Scientist: The target is the chaperone NapD from Gammaproteobacteria: MTEILHIASFIVRHREPGASALDDFLTGAPQMQCVARADGRSIVLCEGESETELMQAIDALQALQGVLGVSLVYHHAEPRDELLQEIEP

The starting design is an 89-residue minibinder: SPYEFLKKLSPKEAEKVYNKMAEELSKEFGIKVLSIGKFLGLRTKIKRETYVKAVEIVQKVIENLYNLSSEEAEKIVEKYLKKAIEELQ

Here is the predicted structure of the unmutated complex.
């Protein structure tokens, strides 16, 4: 059975108070990490097992107080089992 | 180019180069670049493609965060990647 791993990055646009709401949310969401922030934008990386999980993450982020919008800017999906295999040199 | 050189490194060499680049970019831009590499490494076996993909993500993050052209973002990433490669040698 092959599990598909999705890796995505989002741009979260927010007002200044939205940064705190985002940070609080992320402490409970280990599959997501904020990796950059400037000028009312935060870049969030996300892992999911399906596109549905990624969409749910976007919806959750958009629901945060002070968030104006969320855009998907990177998405990659590949089989987890193949990613865990490495040919030694 | 620094990207082509990175593709030829062993996984351990590529990790060293990525970590050095990530350290410098994180200081310059306030980006958690190291977290991106750790995020991918925890999900996959370490291979040279892992760090090439991590650098591509970093380039996209810089591009979107600072509203730069792909060419401008690439030059920034290449600058720091080249410096890290030189320190490996």
């Amino acid at each position: 059975m092959t599990e598909i791993l999705h890796i995505a990055s989002f741009i979260v646009r927010h007002r200044e108070p939205g940064a705190s709401a985002l940070d609080d949310f992320l402490t409970g969401a280990p599959q997501m990490q904020c990796v950059a922030r400037a000028d009312g934008r935060s870049i969030v990386l996300c892992e999911g097992e399906s596109e549905t999980e990624l969409m749910q993450a976007i919806d959750a982020l958009q629901a945060l107080q002070g968030v104006l919008g969320v855009s998907l800017v990177y998405h990659h999906a590949e089989p987890r089992d193949e990613l865990l295999q490495e040919i030694e040199p | 180019s620094p990207y082509e050189f990175l593709k030829k490194l062993s996984p351990k060499e590529a990790e060293k180069v990525y970590n050095k680049m990530a350290e410098e970019l994180s200081k310059e831009f306030g980006i958690k670049v190291l977290s991106i590499g750790k995020f991918l490494g925890l999900r996959t076996k370490i291979k040279r493609e892992t760090y090439v993909k991590a650098v591509e993500i970093v380039q996209k993050v810089i591009e979107n965060l600072y509203n730069l052209s792909s060419e401008e973002a690439e030059k920034i990433v290449e600058k720091y990647l080249k410096k890290a490669i030189e320190e490996l040698q």

Where does it sit?

Colleague: Every structure and binding outcome here is computed, and none is measured. The site is mostly target strands. A binder loop runs beside target V35 and A36, helix 3 covers target I7, L45 and E47, and helix 4 reaches target I43, Y74 and H76.

Scientist: I'm considering K32M/V61R. Binder K32 lies against target V35, sharing a backbone hydrogen bond, and binder V61 rests on target I43. Is the mutant predicted to bind better or worse?

Colleague: Worse, by prediction, with no reliable placement on the target. Arginine may be too long and charged to sit against I43, though either mutation could be responsible.

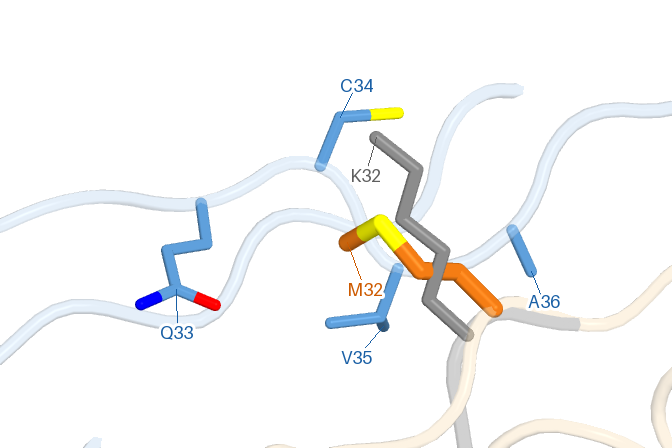
K32M laid onto the earlier pose near target V35, with the old side chain gray, the new one orange and target residues blue. Dashes in these pictures mark polar contacts in a single prediction; some don't hold up in repeat predictions, and the text doesn't count them.

Scientist: Can I order I31P/F39Y/T44S/L65V without losing predicted binding? Binder I31 touches target A36, F39 covers target I7, Q33, C46 and E47, T44 grazes target L84, and L65 meets target A38 and I43.

Colleague: No, predicted binding drops and the pose becomes uncertain. Proline could distort the loop, or tyrosine's hydroxyl could crowd the site.

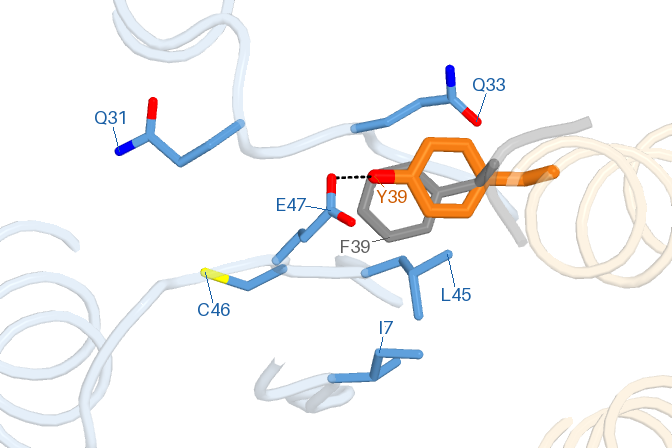
F39Y with target I7, Q33, L45 and E47.

Scientist: What does V61T do, where the binder's valine rests on target I43?

Colleague: Predicted binding becomes far stronger, making this the running best. Threonine keeps the I43 contact, and binder L65 gains a backbone hydrogen bond to target R41. A similarly shaped but more polar side chain may let the helix settle better.

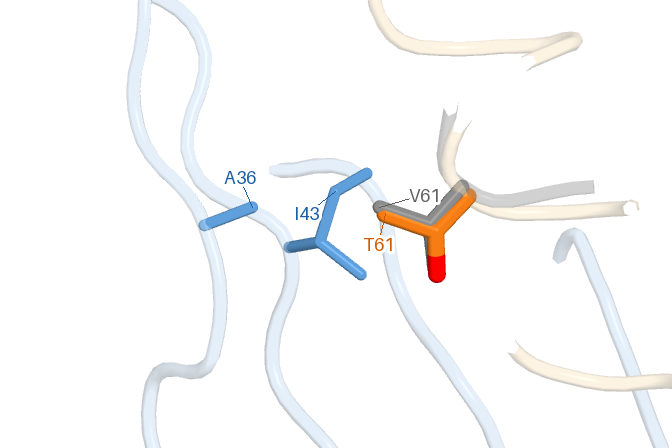
V61T with target A36 and I43.

Scientist: Is S10T/E56K/N64I/L65P better or worse than the running best? Binder S10 has no steady contact, E56 hydrogen-bonds to target Y74, N64 touches target V73, and L65 meets target A38, I43 and R41.

Colleague: Far worse in the prediction, with no dependable pose. Proline probably disrupts helix 4, and lysine cannot accept a hydrogen bond as glutamate does.

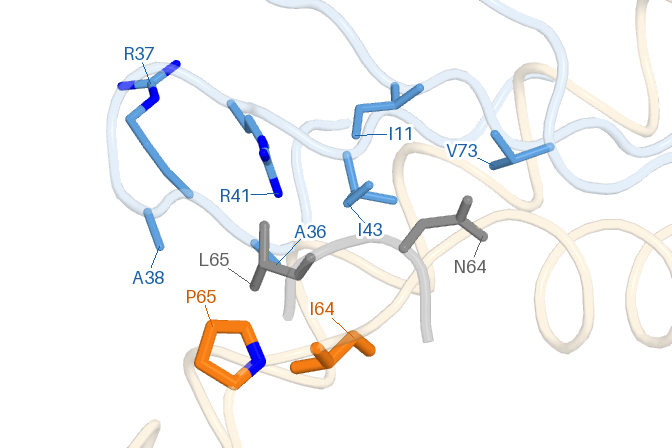
L65P and N64I laid onto the earlier pose near target A38, R41, I43 and V73.

Scientist: Can I safely order G30N/I31V? Binder G30 has no lasting contact, and I31 sits on target A36.

Colleague: Yes, binding is expected to improve, and this becomes the running best. Valine keeps A36, while asparagine brushes target V35, A36 and R37. Binder L65 gains target R37, although K60 loses its packing on target Y74. The loop may fit better, but neither mutation alone gets the credit.

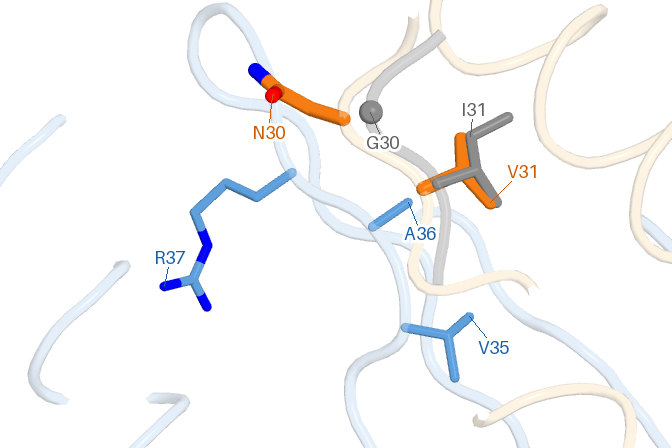
I31V and G30N with target V35, A36 and R37.

Scientist: What follows from K32L/S35V? Binder K32 pairs with target V35, and binder S35 skims target Q33 and V35.

Colleague: Modelled binding weakens. Leucine keeps the backbone bond and packing, the new valine meets target Q33, and binder K45 reaches target E82. Those contacts don't explain the drop.

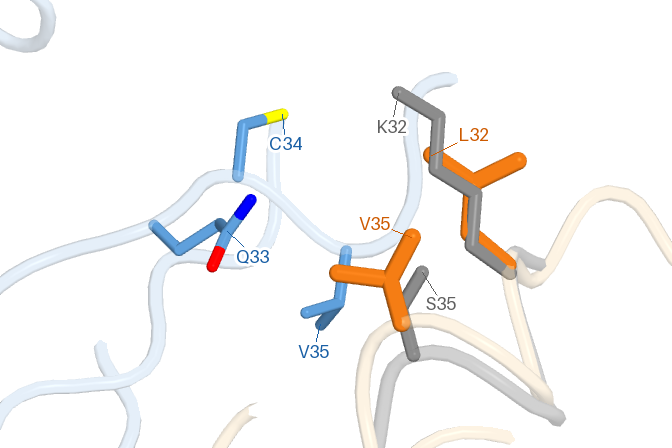
K32L and S35V with target Q33, C34 and V35.

Scientist: Is M21A better or worse? Binder M21, in helix 2, has no steady target contact.

Colleague: Neither; predicted binding is about the same, so the running best keeps methionine. Alanine also stays clear of the target.

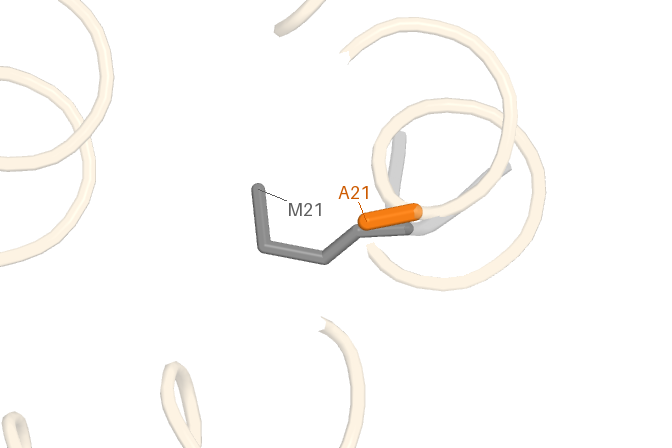
M21A, with no target residue close enough to draw.

Scientist: Can I order F39I/I57W without worry? Binder F39 spans target I7, Q33, L45, C46 and E47, and I57 leans on target Y74.

Colleague: No, expected binding falls sharply, and no convincing complex forms. Isoleucine may not cover what the ring does, and tryptophan may be too bulky beside Y74.

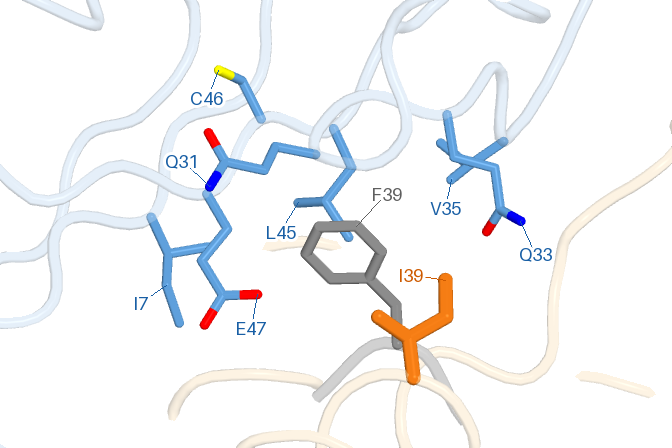
F39I with target I7, Q33, L45 and E47.

Scientist: What is the effect of F39T/I57V/K60Y/L65I? Binder F39 and I57 sit as before, K60 grazes target V73, and L65 touches target A36, R37, A38 and R41.

Colleague: Predicted binding becomes much weaker, and the binder shifts. Threonine only grazes target Q33 and E47, valine leaves Y74, and tyrosine still just brushes V73. Isoleucine keeps only A38 and R41, without the backbone bond, and binder V31 loses target A36. The lost packing probably adds up.

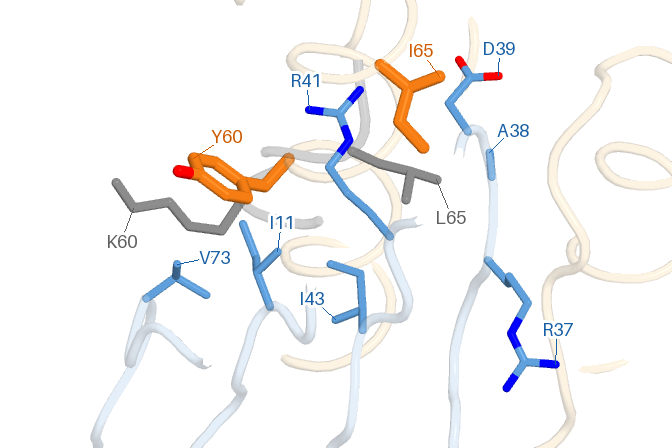
L65I and K60Y with target A38, R41 and V73.

Scientist: How does F5I/K32N/S35K/T44G compare with the running best? Binder F5 has no steady contact, K32 pairs with target V35, S35 skims target Q33 and V35, and T44 grazes target L5 and E78.

Colleague: It is predicted to bind worse. Asparagine preserves the pairing, and lysine packs on Q33 and V35 and hydrogen-bonds to target C34's backbone. Isoleucine and glycine make no steady contact. The cost might lie within the binder, since glycine tends to destabilize helices.

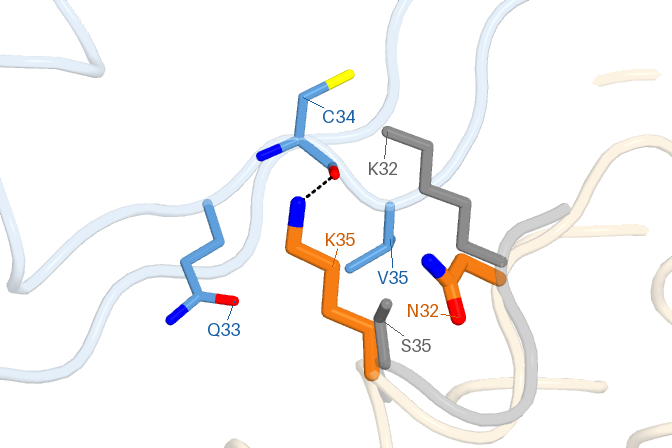
S35K and K32N with target Q33, C34 and V35.

Scientist: Is K60E/L65K safe to order? Binder K60 brushes target V73, and L65 nestles against target A36 to A38 and R41.

Colleague: No, binding is predicted to drop steeply, and the pose is unresolved. Lysine would put positive charge beside two target arginines, though K60E may contribute.

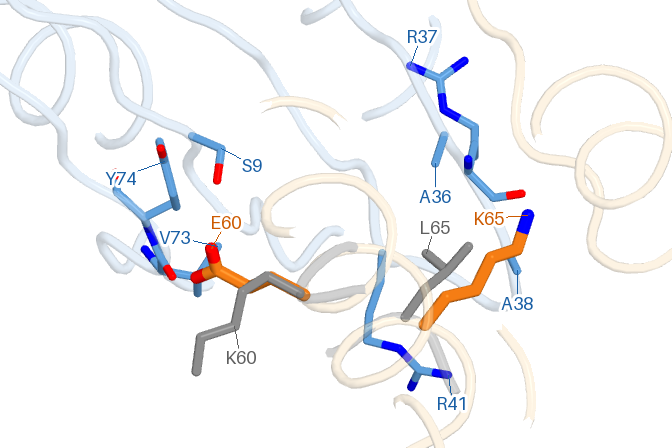
L65K and K60E laid onto the earlier pose near target R37, R41 and V73.

Scientist: What does R43M/E49Y/K53E/L65Q do? Binder R43 forms a salt bridge with target E47, E49 has no steady contact, K53 rests on target H76, and L65 sits by target A38 and R41.

Colleague: Computed binding becomes far weaker, with no trustworthy pose. Methionine cannot form the salt bridge, and glutamine makes a hydrophobic contact polar; both could matter.

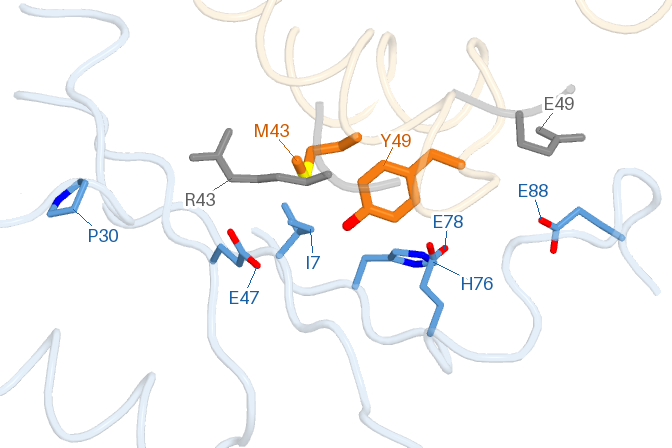
R43M and E49Y laid onto the earlier pose near target E47, H76 and E78.

Scientist: Is F39N/K53T better or worse? Binder F39 covers the patch around target I7 and L45, and K53 touches target H76.

Colleague: Much worse, by prediction, and the placement is uncertain. Asparagine seems too small and polar for that patch, and threonine may fall short of H76.

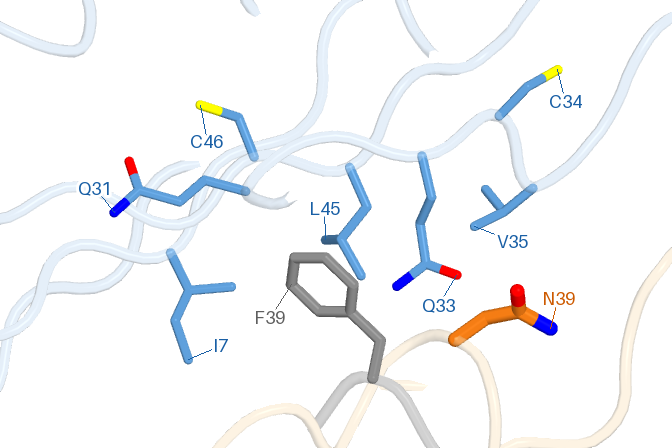
F39N with target I7, Q33 and L45.

Scientist: Can I order R43A and expect binding to hold? Binder R43 lies against target E47 and pairs with its charge.

Colleague: No, predicted binding drops greatly. Alanine hardly reaches E47, and the salt bridge is gone. This lone mutation points directly to the arginine's value.

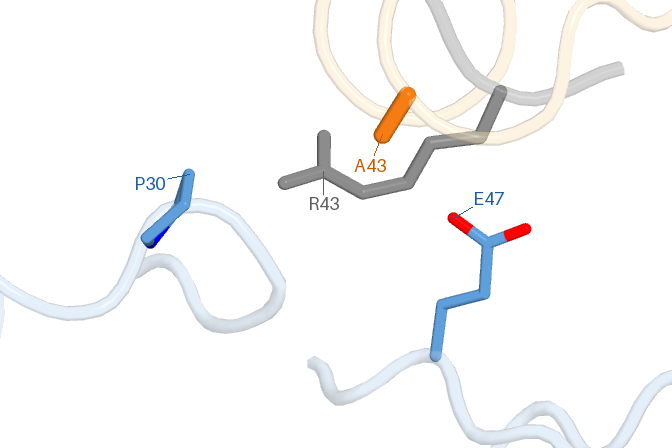
R43A near target P30 and E47, with the old binder laid onto the new pose.

Scientist: What comes of V31A/S35K/F39N/R43K? Binder V31 touches target A36, S35 skims target Q33 and V35, F39 covers the target's I7 patch, and R43 bridges to target E47.

Colleague: Expected binding becomes far weaker, without a settled pose. Losing the ring is a plausible cause, so this can't tell us whether lysine could replace arginine.

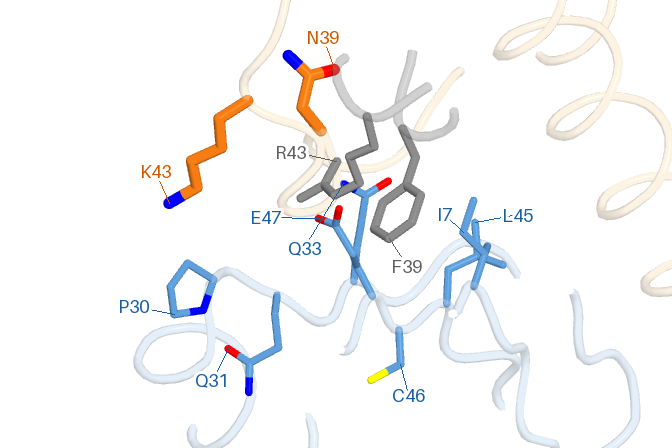
F39N and R43K with target I7, L45 and E47.

Scientist: Is K32N/L42R/I46G/K53L predicted to bind better or worse than the running best? Binder K32 pairs with target V35, L42 and I46 lack steady contacts, and K53 rests on target H76.

Colleague: Better, in the prediction, and all four carry forward. Asparagine keeps the pairing, arginine brushes target Q33, and glycine makes no steady contact. Leucine holds H76, and binder E56 gains packing on target Y74. Leucine may suit the histidine ring better, but no mutant isolates it.

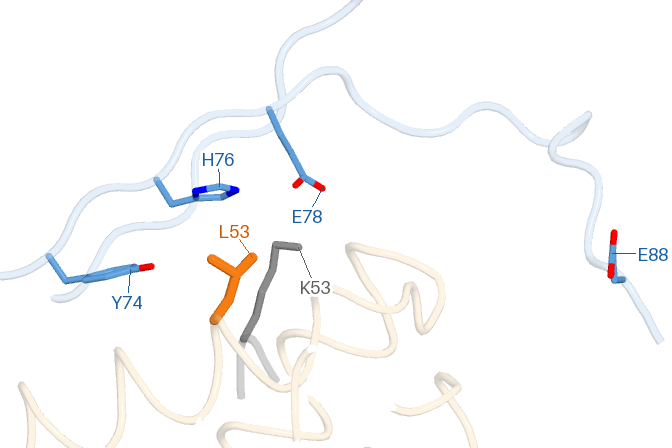
K53L with target Y74, H76 and E78.

Scientist: Can I order N32V/S35N/E56S/I57V without worry? Binder N32 pairs with target V35, S35 skims target Q33 and V35, and E56 and I57 both lean on target Y74, E56 with a hydrogen bond.

Colleague: No, modelled binding falls a long way. Serine loses Y74, though valine 57 keeps it. Valine 32 retains only the backbone bond, and binder L65 loses packing on target R41. These losses apparently outweigh new contacts from asparagine 35 to target Q33 and binder F39 to target Q31.

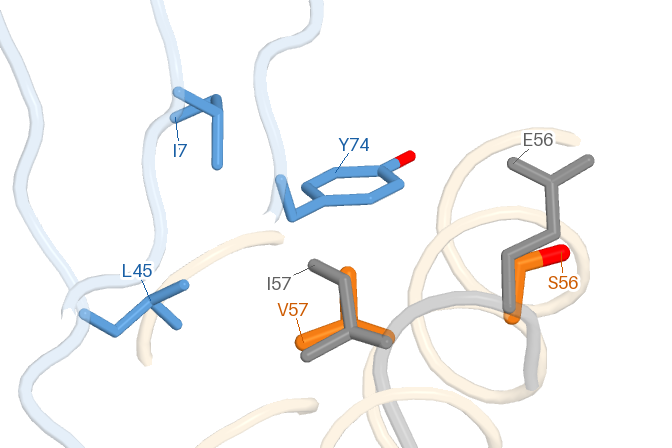
I57V and E56S with target I7, L45 and Y74.

Scientist: What consequence does N30G have? Binder N30 lightly touches target V35 through A38.

Colleague: Predicted binding becomes much weaker. Glycine no longer brushes A38, and binder L65 loses packing on target R41. That is little for so large a drop; perhaps asparagine steadies the loop.

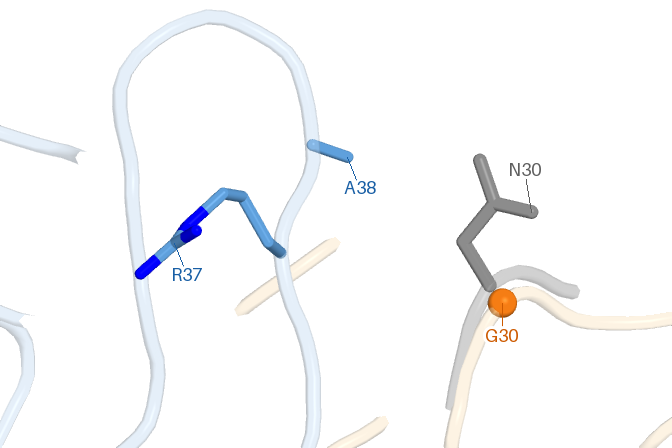
N30G with target R37 and A38.

Scientist: Is V31Y/K47H better or worse? Binder V31 sits on target A36, and K47 on target D81.

Colleague: Far worse, as modelled. Tyrosine reaches A36 and A38, histidine moves to target L83, and binder S35 packs on target V35. But the pose shifts: binder N32 loses its backbone bond, F39 loses target E47, and L65 loses target R37. The larger ring may push the loop out of register.

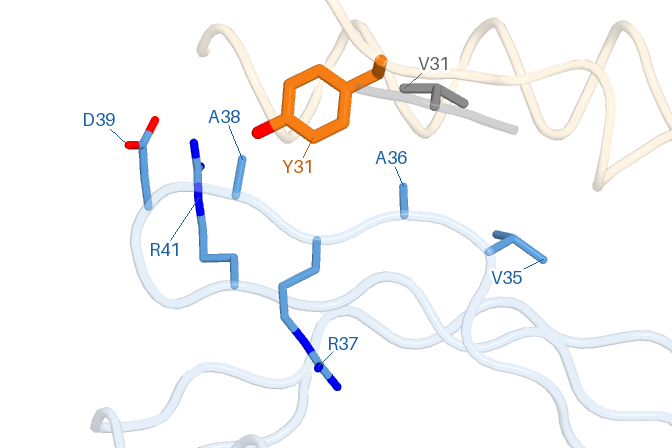
V31Y with target V35, A36 and A38.

Scientist: Which design is best overall?

Colleague: The one carrying G30N/I31V/K32N/L42R/I46G/K53L/V61T, predicted to bind far better than the start, with a confidently modelled interface: SPYEFLKKLSPKEAEKVYNKMAEELSKEFNVNVLSIGKFLGRRTKGKRETYVLAVEIVQKTIENLYNLSSEEAEKIVEKYLKKAIEELQ

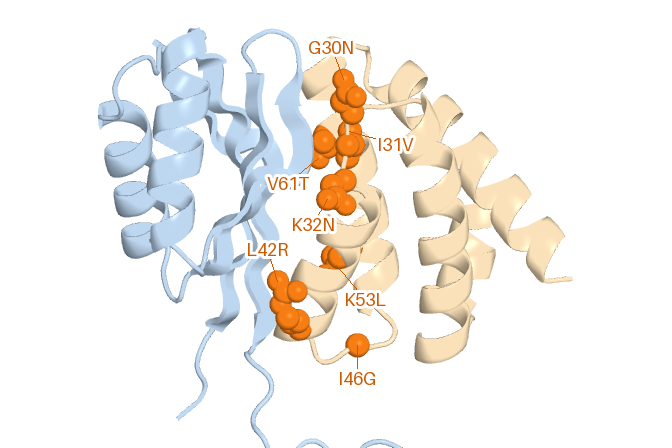
The whole final complex, target pale blue and binder pale orange, with side chains that differ from the start as orange spheres.

Scientist: What does this target want from a binder?

Colleague: The predictions favor asparagine at binder position 30, a compact hydrophobic residue at 31 against target A36, and a backbone bond from 32 to target V35. In helix 3, they favor I36 and F39 over the target's L45 region, and arginine at 43 for target E47. In helix 4, they favor L53 on target H76, E56 and I57 on target Y74, threonine at 61 on target I43, and leucine at 65 by target A38 and R41.

Support is clearest for N30, R43 and T61, each changed alone. Every mutant replacing F39 or L65 is predicted to bind worse, though always alongside other mutations. The predictions argue against shrinking those two, adding bulk at 31, placing proline at the interface, or giving up the salt bridge.